Substitutions in a nanobody against a polymerase beta nucleotidyltransferase domain-containing protein

The target is a polymerase beta nucleotidyltransferase domain-containing protein.

Target sequence: MDRILLNNVFTDEETNALRELKSTLRGLLGNNLVKLVLYGSRVRGDYDTESDIDVAVIIKGLTRELKNQILDVVAEIEIKYLSPLSTLVLSEEDFELLKKRERRIALDIEREGISL

Starting nanobody, numbered sequentially along the chain: QWQLVESGGGLVQAGGSLRLSCTASGFTLGDHAVGWYRQTAGNEREWVAFIDTGGETDYADSVEGRFTISRDNAKNTVYLQMNSLKPEDTAVYYCAAYGADLESNSLSIYWGQGTPVTVSS

Computed backbone of the complex, before any changes:
């Protein structure tokens, strides 16, 4: 993702949060990180100052414990930058099932998601 | 036992340069993504730079263009070249190696002890 385009939609603190999140999850998950994408109103351009930053994390081998650890990483970053991140964590299998069933969330991620 | 040791910190004038090293013992650093972080008293560690196992890099906005992360897997070492240093770069710098064991459902960051950097005006 182009850093300049990201800055046009997000504050400096929001941008720093997203870059640290990207680096931390890439480091921790490696090849098991299938997708890390922004979606929702911030990406579509129909947002306001109250709009959530919607982040999707799709991984191989997701368990309940791993999901909780990922969400803890997100929470620490949210607190550090005072930047709420509405984070959806899914296994690759569940994401593919949602796509097969044409669920709105999966279509939004697939059609409009911007990879971090 | 896994250890990371940072070195190369010190006192430098604004505008100067330092090169930090992060050397691993007890494991192969080339198998891990590595990050550099820095911390001032009373604050959370700030992410600075990242390099993956394939050599792709990323940087915090505050250091991009001035700092360069690199790795030399033959020396089991990751470097942070810091140029055009500013007083606001003053911090303790830590390297971090990322680990994951999905069979044990464990995510780990292995930290070094830190190397202090002071940039005087």
């Amino acid at each position: 993702m182009d850093r300049i385009l990201l800055n046009n939609v997000f504050t400096d603190e929001e941008t720093n949060a997203l870059r640290e999140l990207k680096s931390t999850l890439r480091g921790l998950l490696g090849n098991n990180l299938v997708k890390l994408v922004l979606y929702g109103s911030r990406v579509r351009g129909d947002y306001d100052t109250e709009s959530d930053i919607d982040v999707a994390v799709i991984i191989k081998g997701l368990t309940r414990e791993l999901k909780n650890q990922i969400l803890d990483v997100v929470a620490e970053i949210e607190i550090k930058y005072l930047s709420p991140l509405s984070t959806l964590v899914l296994s690759e299998e569940d994401f593919e099932l949602l796509k097969k069933r044409e669920r709105r969330i999966a279509l939004d991620i697939e059609r409009e998601g911007i990879s971090l | 036992q896994w250890q990371l040791v940072e070195s190369g910190g010190g006192l430098v004038q604004a505008g100067g340069s330092l090169r930090l090293s992060c050397t691993a013992s007890g494991f192969t650093l080339g198998d891990h993504a590595v990050g550099w972080y820095r911390q001032t008293a009373g604050n959370e560690r700030e992410w600075v730079a990242f390099i993956d196992t394939g050599g792709e890099t990323d940087y915090a906005d505050s250091v991009e263009g001035r700092f360069t992360i690199s790795r030399d897997n033959a020396k089991n070492t990751v470097y942070l070249q810091m140029n055009s240093l500013k007083p606001e770069d003053t911090a303790v710098y830590y390297c971090a190696a990322y680990g994951a064991d999905l069979e044990s459902n464990s995510l780990s960051i292995y930290w070094g002890q830190g190397t202090p950097v002071t940039v005087s005006s």

All structures and effects on binding are computed predictions, and none has been measured.

Round 1 makes the substitution p.Leu102Phe in the binder's CDR3, where the leucine only grazes target Asn32. The result is a predicted improvement in binding, and the variant becomes the template, the best design so far, on which further substitutions are made. Phe102 packs against target Leu29, Asn32 and Leu66. The larger ring probably reaches a hydrophobic patch that leucine leaves uncovered.

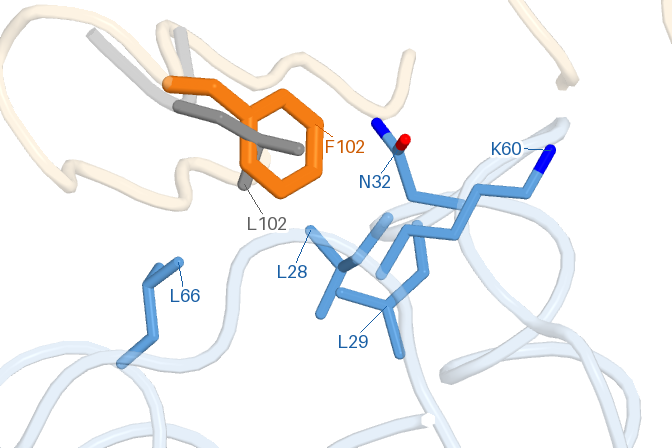
Binder p.Leu102Phe, with the old side chain in gray, the new one in orange, and target Leu28, Leu29, Asn32, Lys60 and Leu66 in blue. In every panel, a dashed line is a polar contact in that particular model; the text goes by what most predictions agree on, which may be fewer bonds.

Round 2 tests p.Ile109Thr at a CDR3 position in light contact with target Thr24 and Leu28. In the modelled complex, the variant binds less favorably than the template, so Ile109 stays. Thr109 brushes only Leu28, and binder Asn105 loses its packing against target Leu66. A smaller, more polar side chain may support the loop less well beside this nonpolar surface.

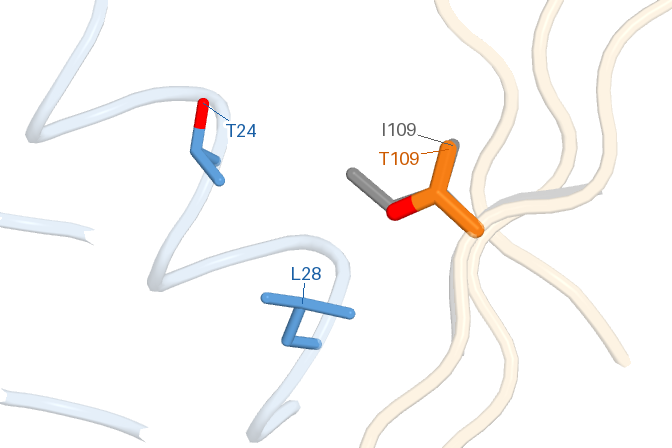
Binder p.Ile109Thr beside target Thr24 and Leu28.

Round 3 introduces p.Ser104Arg in CDR3, where the serine has no steady contact with the target. The verdict is improved predicted binding, and Arg104 joins the template. The arginine makes no steady contact either, so the contacts do not explain the gain. An effect on loop conformation or long-range electrostatics is possible.

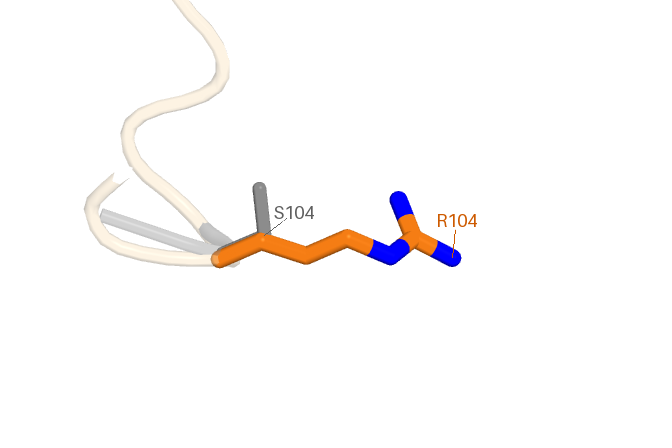
Binder p.Ser104Arg, with no target residue near enough to be drawn.

Round 4 combines p.Phe50Met/p.Tyr59Lys/p.Phe102Ile. In CDR2, Phe50 lies against target Ser23, Arg26 and Gly27, and Tyr59 has a backbone hydrogen bond with target Arg19, while Phe102 in CDR3 covers target Leu29, Asn32 and Leu66. With these substitutions, interaction with the target is predicted to be strongly disfavored, and the template stands. The variant cannot be placed reliably on the target. The loss of aromatic packing is a plausible cause, but no single substitution can be blamed.

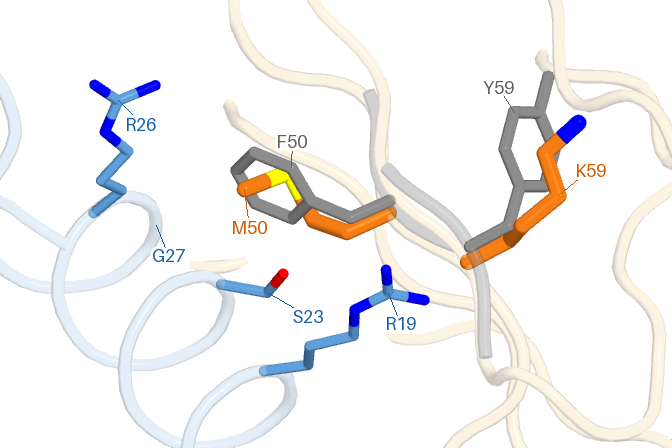
Binder p.Phe50Met/p.Tyr59Lys with target Arg19, Ser23, Arg26 and Gly27.

Round 5 makes p.Ser106Lys at a CDR3 position that skims target Leu66 and Gln69. It brings essentially no shift in predicted binding and is not adopted. Lys106 keeps the same marginal contacts, while binder Asp58 loses its salt bridge with target Arg19. The position appears to have room for a long, flexible side chain, and that salt bridge may contribute little.

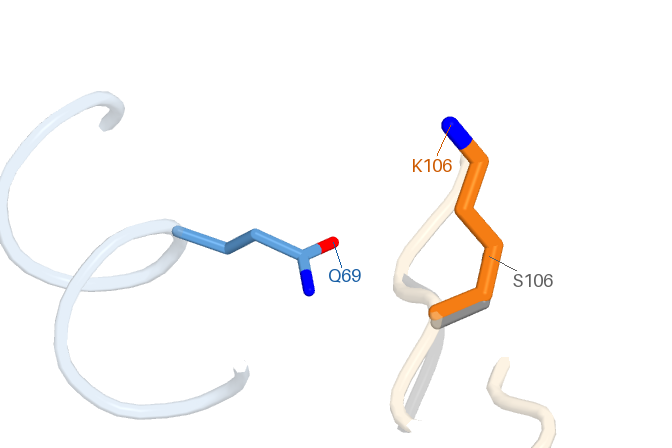
Binder p.Ser106Lys beside target Gln69.

Round 6 tests p.Val34Met in CDR1, where the valine does not steadily touch the target. In the computed complex, the variant binds about as favorably as the template, which keeps Val34. Met34 also stays out of contact, which probably accounts for the neutral result.

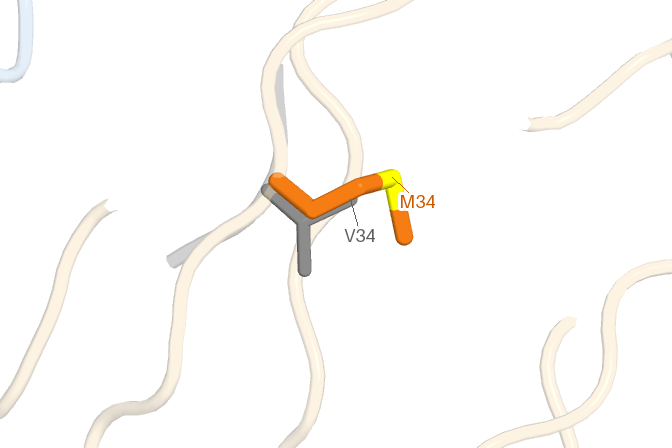
Binder p.Val34Met, with no target residue close enough to show.

Round 7 combines p.Phe50Tyr/p.Asp58Gln/p.Ala100Tyr. In the template, Phe50 rests on target Ser23, Arg26 and Gly27, Asp58 in CDR2 pairs with target Arg19, and Ala100 in CDR3 grazes target Leu28. The computed verdict is greatly reduced binding, and none of the substitutions is kept. No dependable binding geometry emerges. Added bulk at position 50 or 100 could crowd the target helix, and glutamine removes a complementary charge, but these effects cannot be separated.

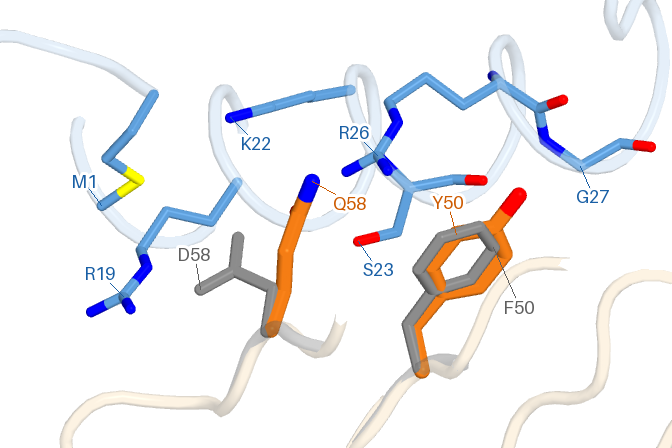
Binder p.Phe50Tyr/p.Asp58Gln laid onto the template's pose, near target Arg19, Lys22, Ser23, Arg26 and Gly27.

Round 8 introduces p.Gly99Val in CDR3, where the glycine lies at the edge of target Leu28. In this variant, the interaction is expected to be strongly disfavored, so the template is unchanged. Val99 still makes only slight contact with Leu28, but the binder shifts on the target. A branched side chain may be hard to accommodate in the loop as it stands, since valine allows fewer backbone conformations than glycine.

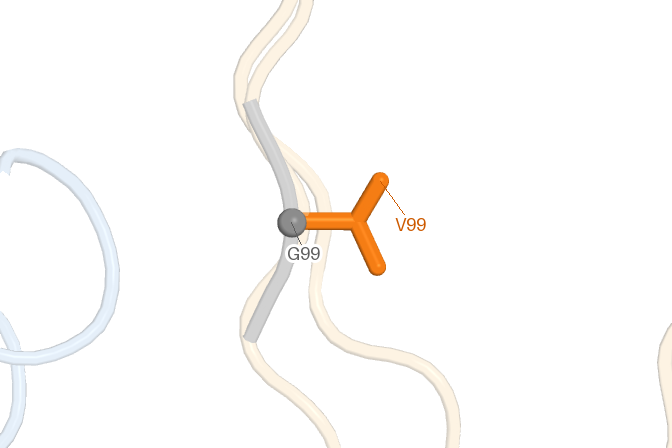
Binder p.Gly99Val, with no target residue near enough to be drawn.

Round 9 makes p.Ala100Ile at the next position, where the alanine likewise just reaches target Leu28. What follows is a large decline in predicted binding, and the substitution is dropped. The modelled complex is too uncertain to assign contacts. Although isoleucine is chemically suited to a neighboring leucine, this part of the loop probably lacks room for it.

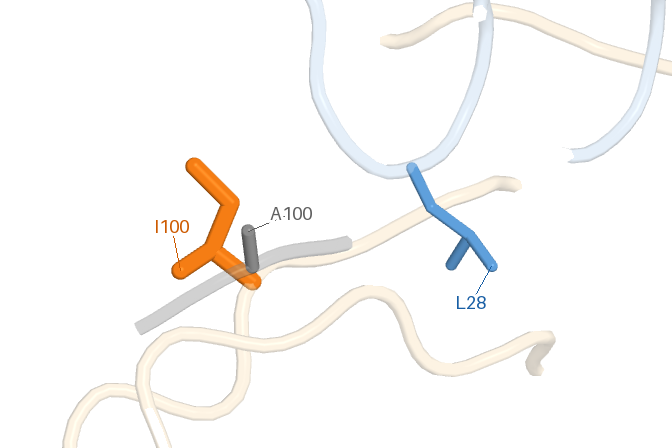
Binder p.Ala100Ile laid onto the template's pose, beside target Leu28.

Round 10 combines p.Asp58Gln/p.Gly99Met/p.Ser106Trp. Binder Asp58 forms a salt bridge with target Arg19, Gly99 brushes target Leu28, and Ser106 skims target Leu66 and Gln69. As modelled, the variant binds far less favorably than the template, which is retained. It has no well-defined position on the target. Enlarging two small CDR3 residues may distort the loop, although the lost charge could also contribute.

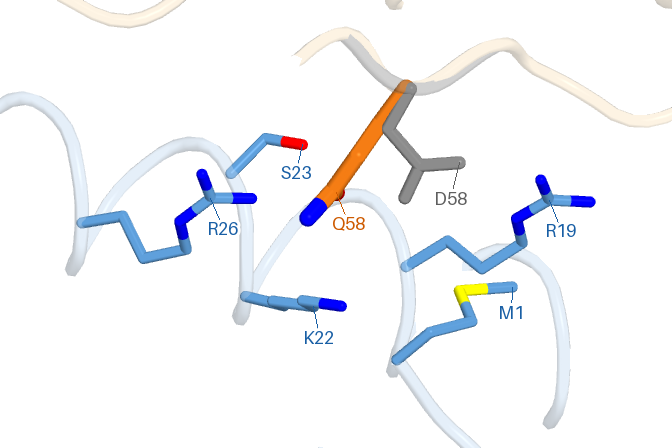
Binder p.Asp58Gln laid onto the template's pose, near target Arg19, Lys22, Ser23 and Arg26.

Round 11 tests p.Ser108Val in CDR3, where the serine makes marginal contact with target Leu28. The verdict is sharply reduced predicted binding, so Ser108 stays. Val108 touches Leu28 just as lightly, but binder Asn105 no longer packs against target Leu66, nor binder Leu107 against target Leu29. The branched side chain seems to act indirectly, by disturbing neighbors that do contact the target.

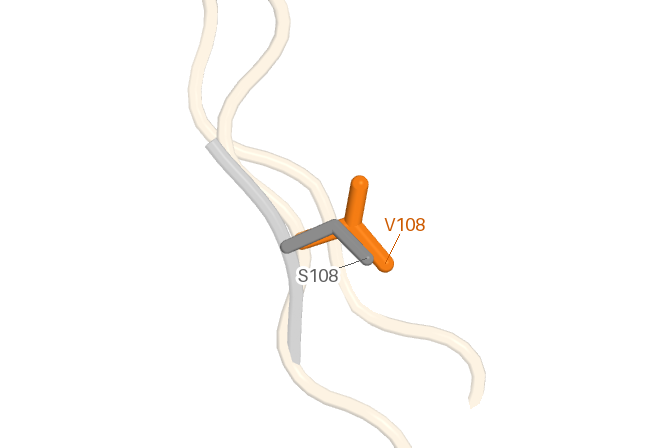
Binder p.Ser108Val, with no target residue close enough to show.

Round 12 introduces p.Tyr98Trp in CDR3, where the tyrosine lies across target Thr24, Gly27 and Leu28. With tryptophan here, the interaction is predicted to be heavily disfavored, and the template keeps Tyr98. No trustworthy arrangement of the complex is obtained. Target Gly27 leaves a shallow space on the helix, which may fit a single ring but not the wider indole.

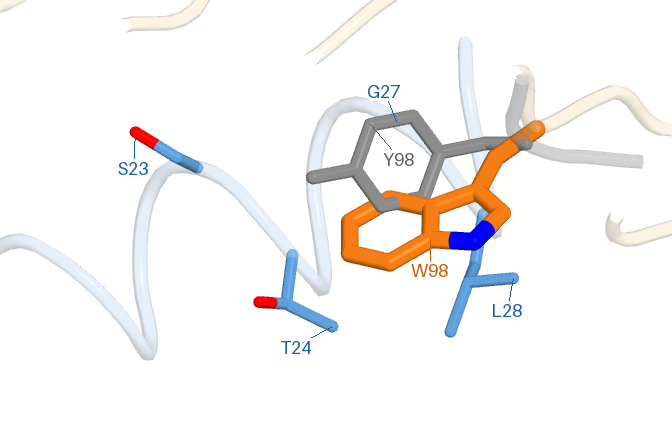
Binder p.Tyr98Trp laid onto the template's pose, with target Ser23, Thr24, Gly27 and Leu28.

Round 13 makes p.Asn105Phe in CDR3. The asparagine hydrogen-bonds to target Thr63, packs against that residue and Leu66, and has a backbone hydrogen bond with target Gln69. The substitution produces a decline in predicted binding and is not kept. Phe105 retains the Thr63 packing and the backbone bond but loses the Thr63 hydrogen bond and the Leu66 packing, while binder Glu64 gains a salt bridge with target Arg3. The site probably suits a compact polar side chain better than a large nonpolar ring.

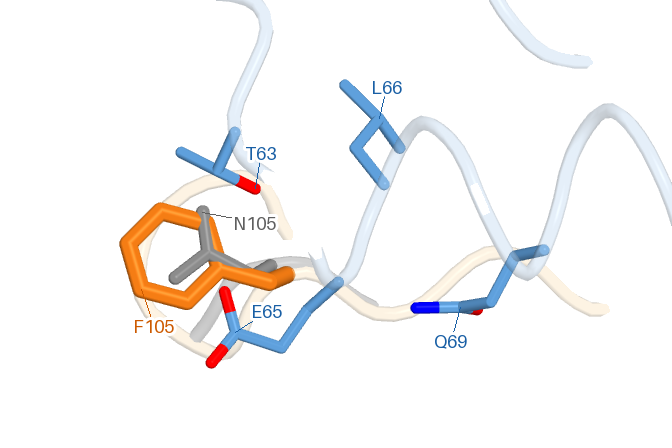
Binder p.Asn105Phe with target Thr63, Glu65, Leu66 and Gln69.

Round 14 combines p.Gly99Val/p.Ala100Gly/p.Ser106Lys. Binder Gly99 and Ala100 both graze target Leu28, and Ser106 lightly touches target Leu66 and Gln69. In the modelled complex, the variant binds more favorably than the template, and all three substitutions are carried forward. The new residues make the same slight contacts as the old ones, but binder Leu107 regains the packing against target Gln69 that it has in the starting design.

On its own, p.Gly99Val is predicted to be very harmful and p.Ser106Lys neutral, so the effects appear to depend on one another. Glycine at position 100 may restore the flexibility or space that valine removes at 99. Because p.Ala100Gly is not tested alone, the gain can be assigned only to the combination.

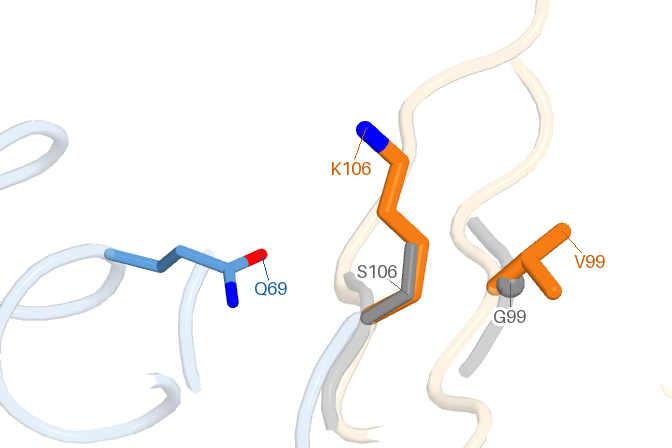
Binder p.Gly99Val/p.Ser106Lys with target Gln69.

Round 15 alters CDR2 with p.Phe50Tyr/p.Asp52Ser/p.Asp58Gly. Binder Phe50 sits against target Ser23, Arg26 and Gly27, Asp52 forms a salt bridge with that same arginine, and Asp58 now only brushes target Arg19 and Ser23. The computed verdict is much weaker binding, and the template stands. The variant's placement is unresolved. Removing acidic groups beside an arginine-bearing helix is a likely cost, and the added hydroxyl at position 50 may fit poorly, but neither effect is isolated.

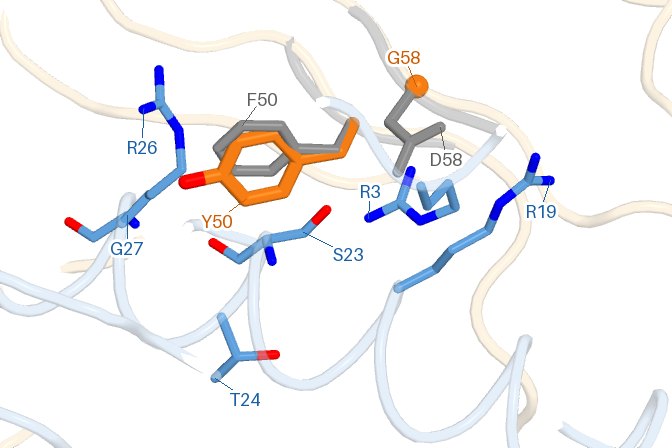
Binder p.Phe50Tyr/p.Asp58Gly laid onto the template's pose, with target Arg3, Arg19, Ser23, Thr24, Arg26 and Gly27.

Round 16 combines p.Asp58Leu/p.Tyr98Pro/p.Phe102Tyr. Binder Asp58 is in light contact with target Arg19 and Ser23, Tyr98 covers target Thr24, Gly27 and Leu28, and Phe102 covers target Leu29, Asn32 and Leu66. Under these substitutions, the interaction is expected to be strongly disfavored, and none is adopted. The predicted structure gives no reliable contacts. Proline removes an aromatic ring and constrains the backbone, which could be enough, though a hydroxyl near the target leucines or a nonpolar residue at 58 may add to the loss.

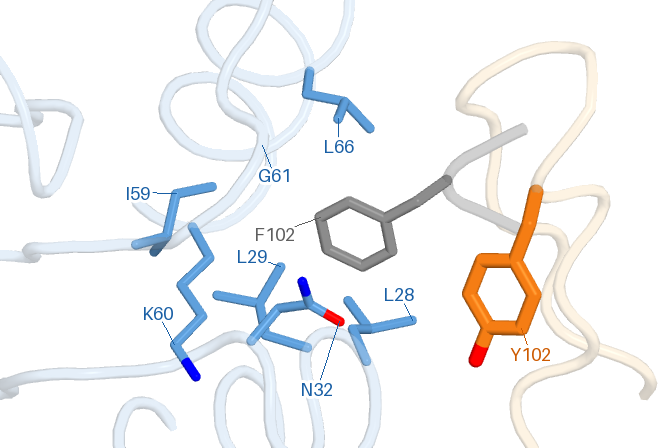
Binder p.Phe102Tyr laid onto the template's pose, with target residues including Leu28, Leu29, Asn32 and Leu66.

Round 17 tests p.Asn105His. In the current template, the asparagine packs against target Thr63, Glu65 and Leu66, hydrogen-bonds to Thr63 and has a backbone bond with target Gln69. Introducing histidine gives no appreciable shift in predicted binding, so Asn105 stays. His105 keeps only the Thr63 packing and the backbone bond. The Thr63 hydrogen bond therefore seems dispensable, and since phenylalanine keeps the same contacts yet fares worse, size or polarity may be what matters here.

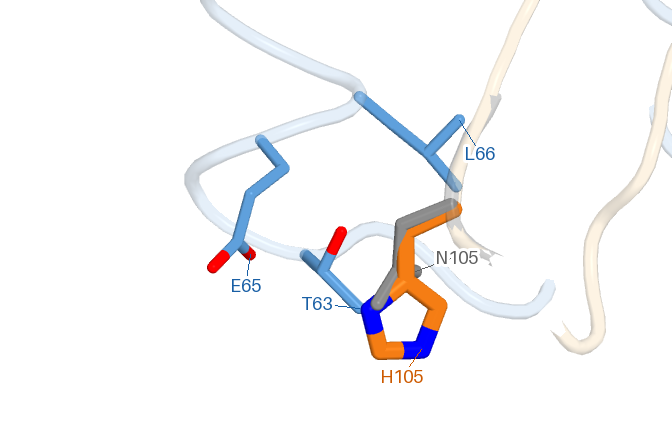
Binder p.Asn105His with target Thr63, Glu65 and Leu66.

Round 18 makes p.Tyr98Phe, removing the hydroxyl from the ring that rests on target Thr24, Gly27 and Leu28. As computed, the variant binds far less favorably than the template, which keeps the tyrosine. The binder cannot be positioned with any certainty. Tyr98 shows no hydrogen bond to the target, so its contacts do not explain a loss this large. The hydroxyl may help to orient the ring or organize the loop.

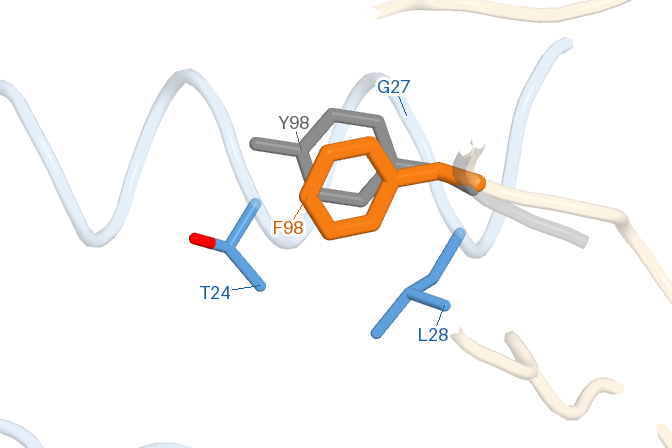
Binder p.Tyr98Phe laid onto the template's pose, with target Thr24, Gly27 and Leu28.

Round 19 introduces p.Leu107Asn in CDR3. The leucine nestles among target Leu28, Leu29, Leu66 and Gln69, and has a backbone hydrogen bond with the glutamine. The verdict is greatly reduced predicted binding, and Leu107 is retained. No reliable complex is obtained. Asparagine is close to leucine in size, so the likely cost is that of placing a polar amide in a hydrophobic cluster.

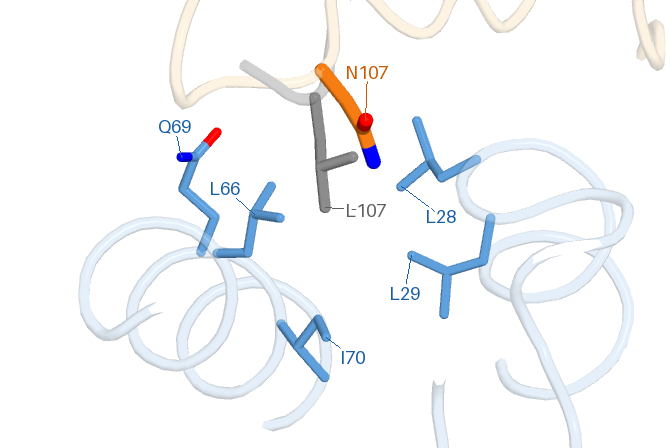
Binder p.Leu107Asn laid onto the template's pose, with target Leu28, Leu29, Leu66, Gln69 and Ile70.

The best design overall is the variant from round 14, which carries p.Gly99Val/p.Ala100Gly/p.Leu102Phe/p.Ser104Arg/p.Ser106Lys. It is predicted to bind far better than the starting nanobody, and its interface is modelled with confidence.

Final sequence: QWQLVESGGGLVQAGGSLRLSCTASGFTLGDHAVGWYRQTAGNEREWVAFIDTGGETDYADSVEGRFTISRDNAKNTVYLQMNSLKPEDTAVYYCAAYVGDFERNKLSIYWGQGTPVTVSS

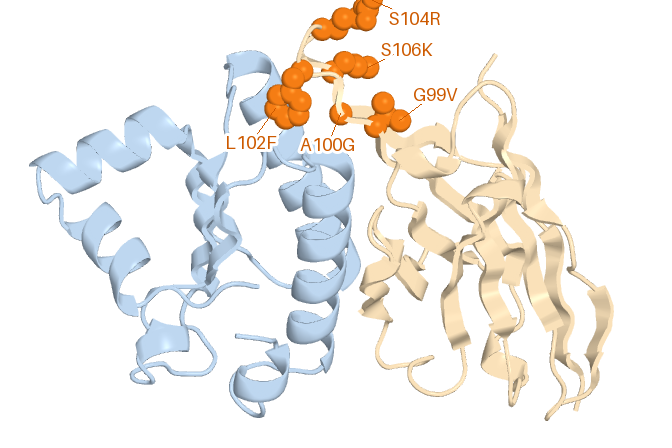
The whole final complex, with the target in pale blue, the binder in pale orange and the side chains that differ from the start as orange spheres.

The predictions favor a binder that covers the target's Leu28, Leu29 and Leu66 with nonpolar CDR3 side chains, namely leucine at 107 and phenylalanine at 102. They favor tyrosine at binder position 98, over target Thr24, Gly27 and Leu28, and asparagine or histidine at 105, beside target Thr63. Backbone hydrogen bonds tie positions 105 and 107 to target Gln69. Arginine at 104 and the combination of Val99, Gly100 and Lys106 are also favored, although these binder residues make little direct contact.

Elsewhere in the favored design, binder Trp47 and Phe50 lie along the target helix from Arg19 to Gly27. Acidic binder residues meet the target's arginines, Asp52 pairing with Arg26 and both Asp61 and Glu64 with Arg19. Binder Tyr59 adds a backbone bond with Arg19, and binder Glu44 and Arg45 contact target Lys80. These positions are either untested or changed only in combination, so their individual requirements are less certain.

The predictions argue against a polar residue at binder position 107 or 109, phenylalanine at 105, and even conservative aromatic replacements for Tyr98. They also disfavor branched bulk at 100 or 108, and valine at 99 without its accompanying substitutions, which suggests that the shape of CDR3 matters even where it scarcely touches the target.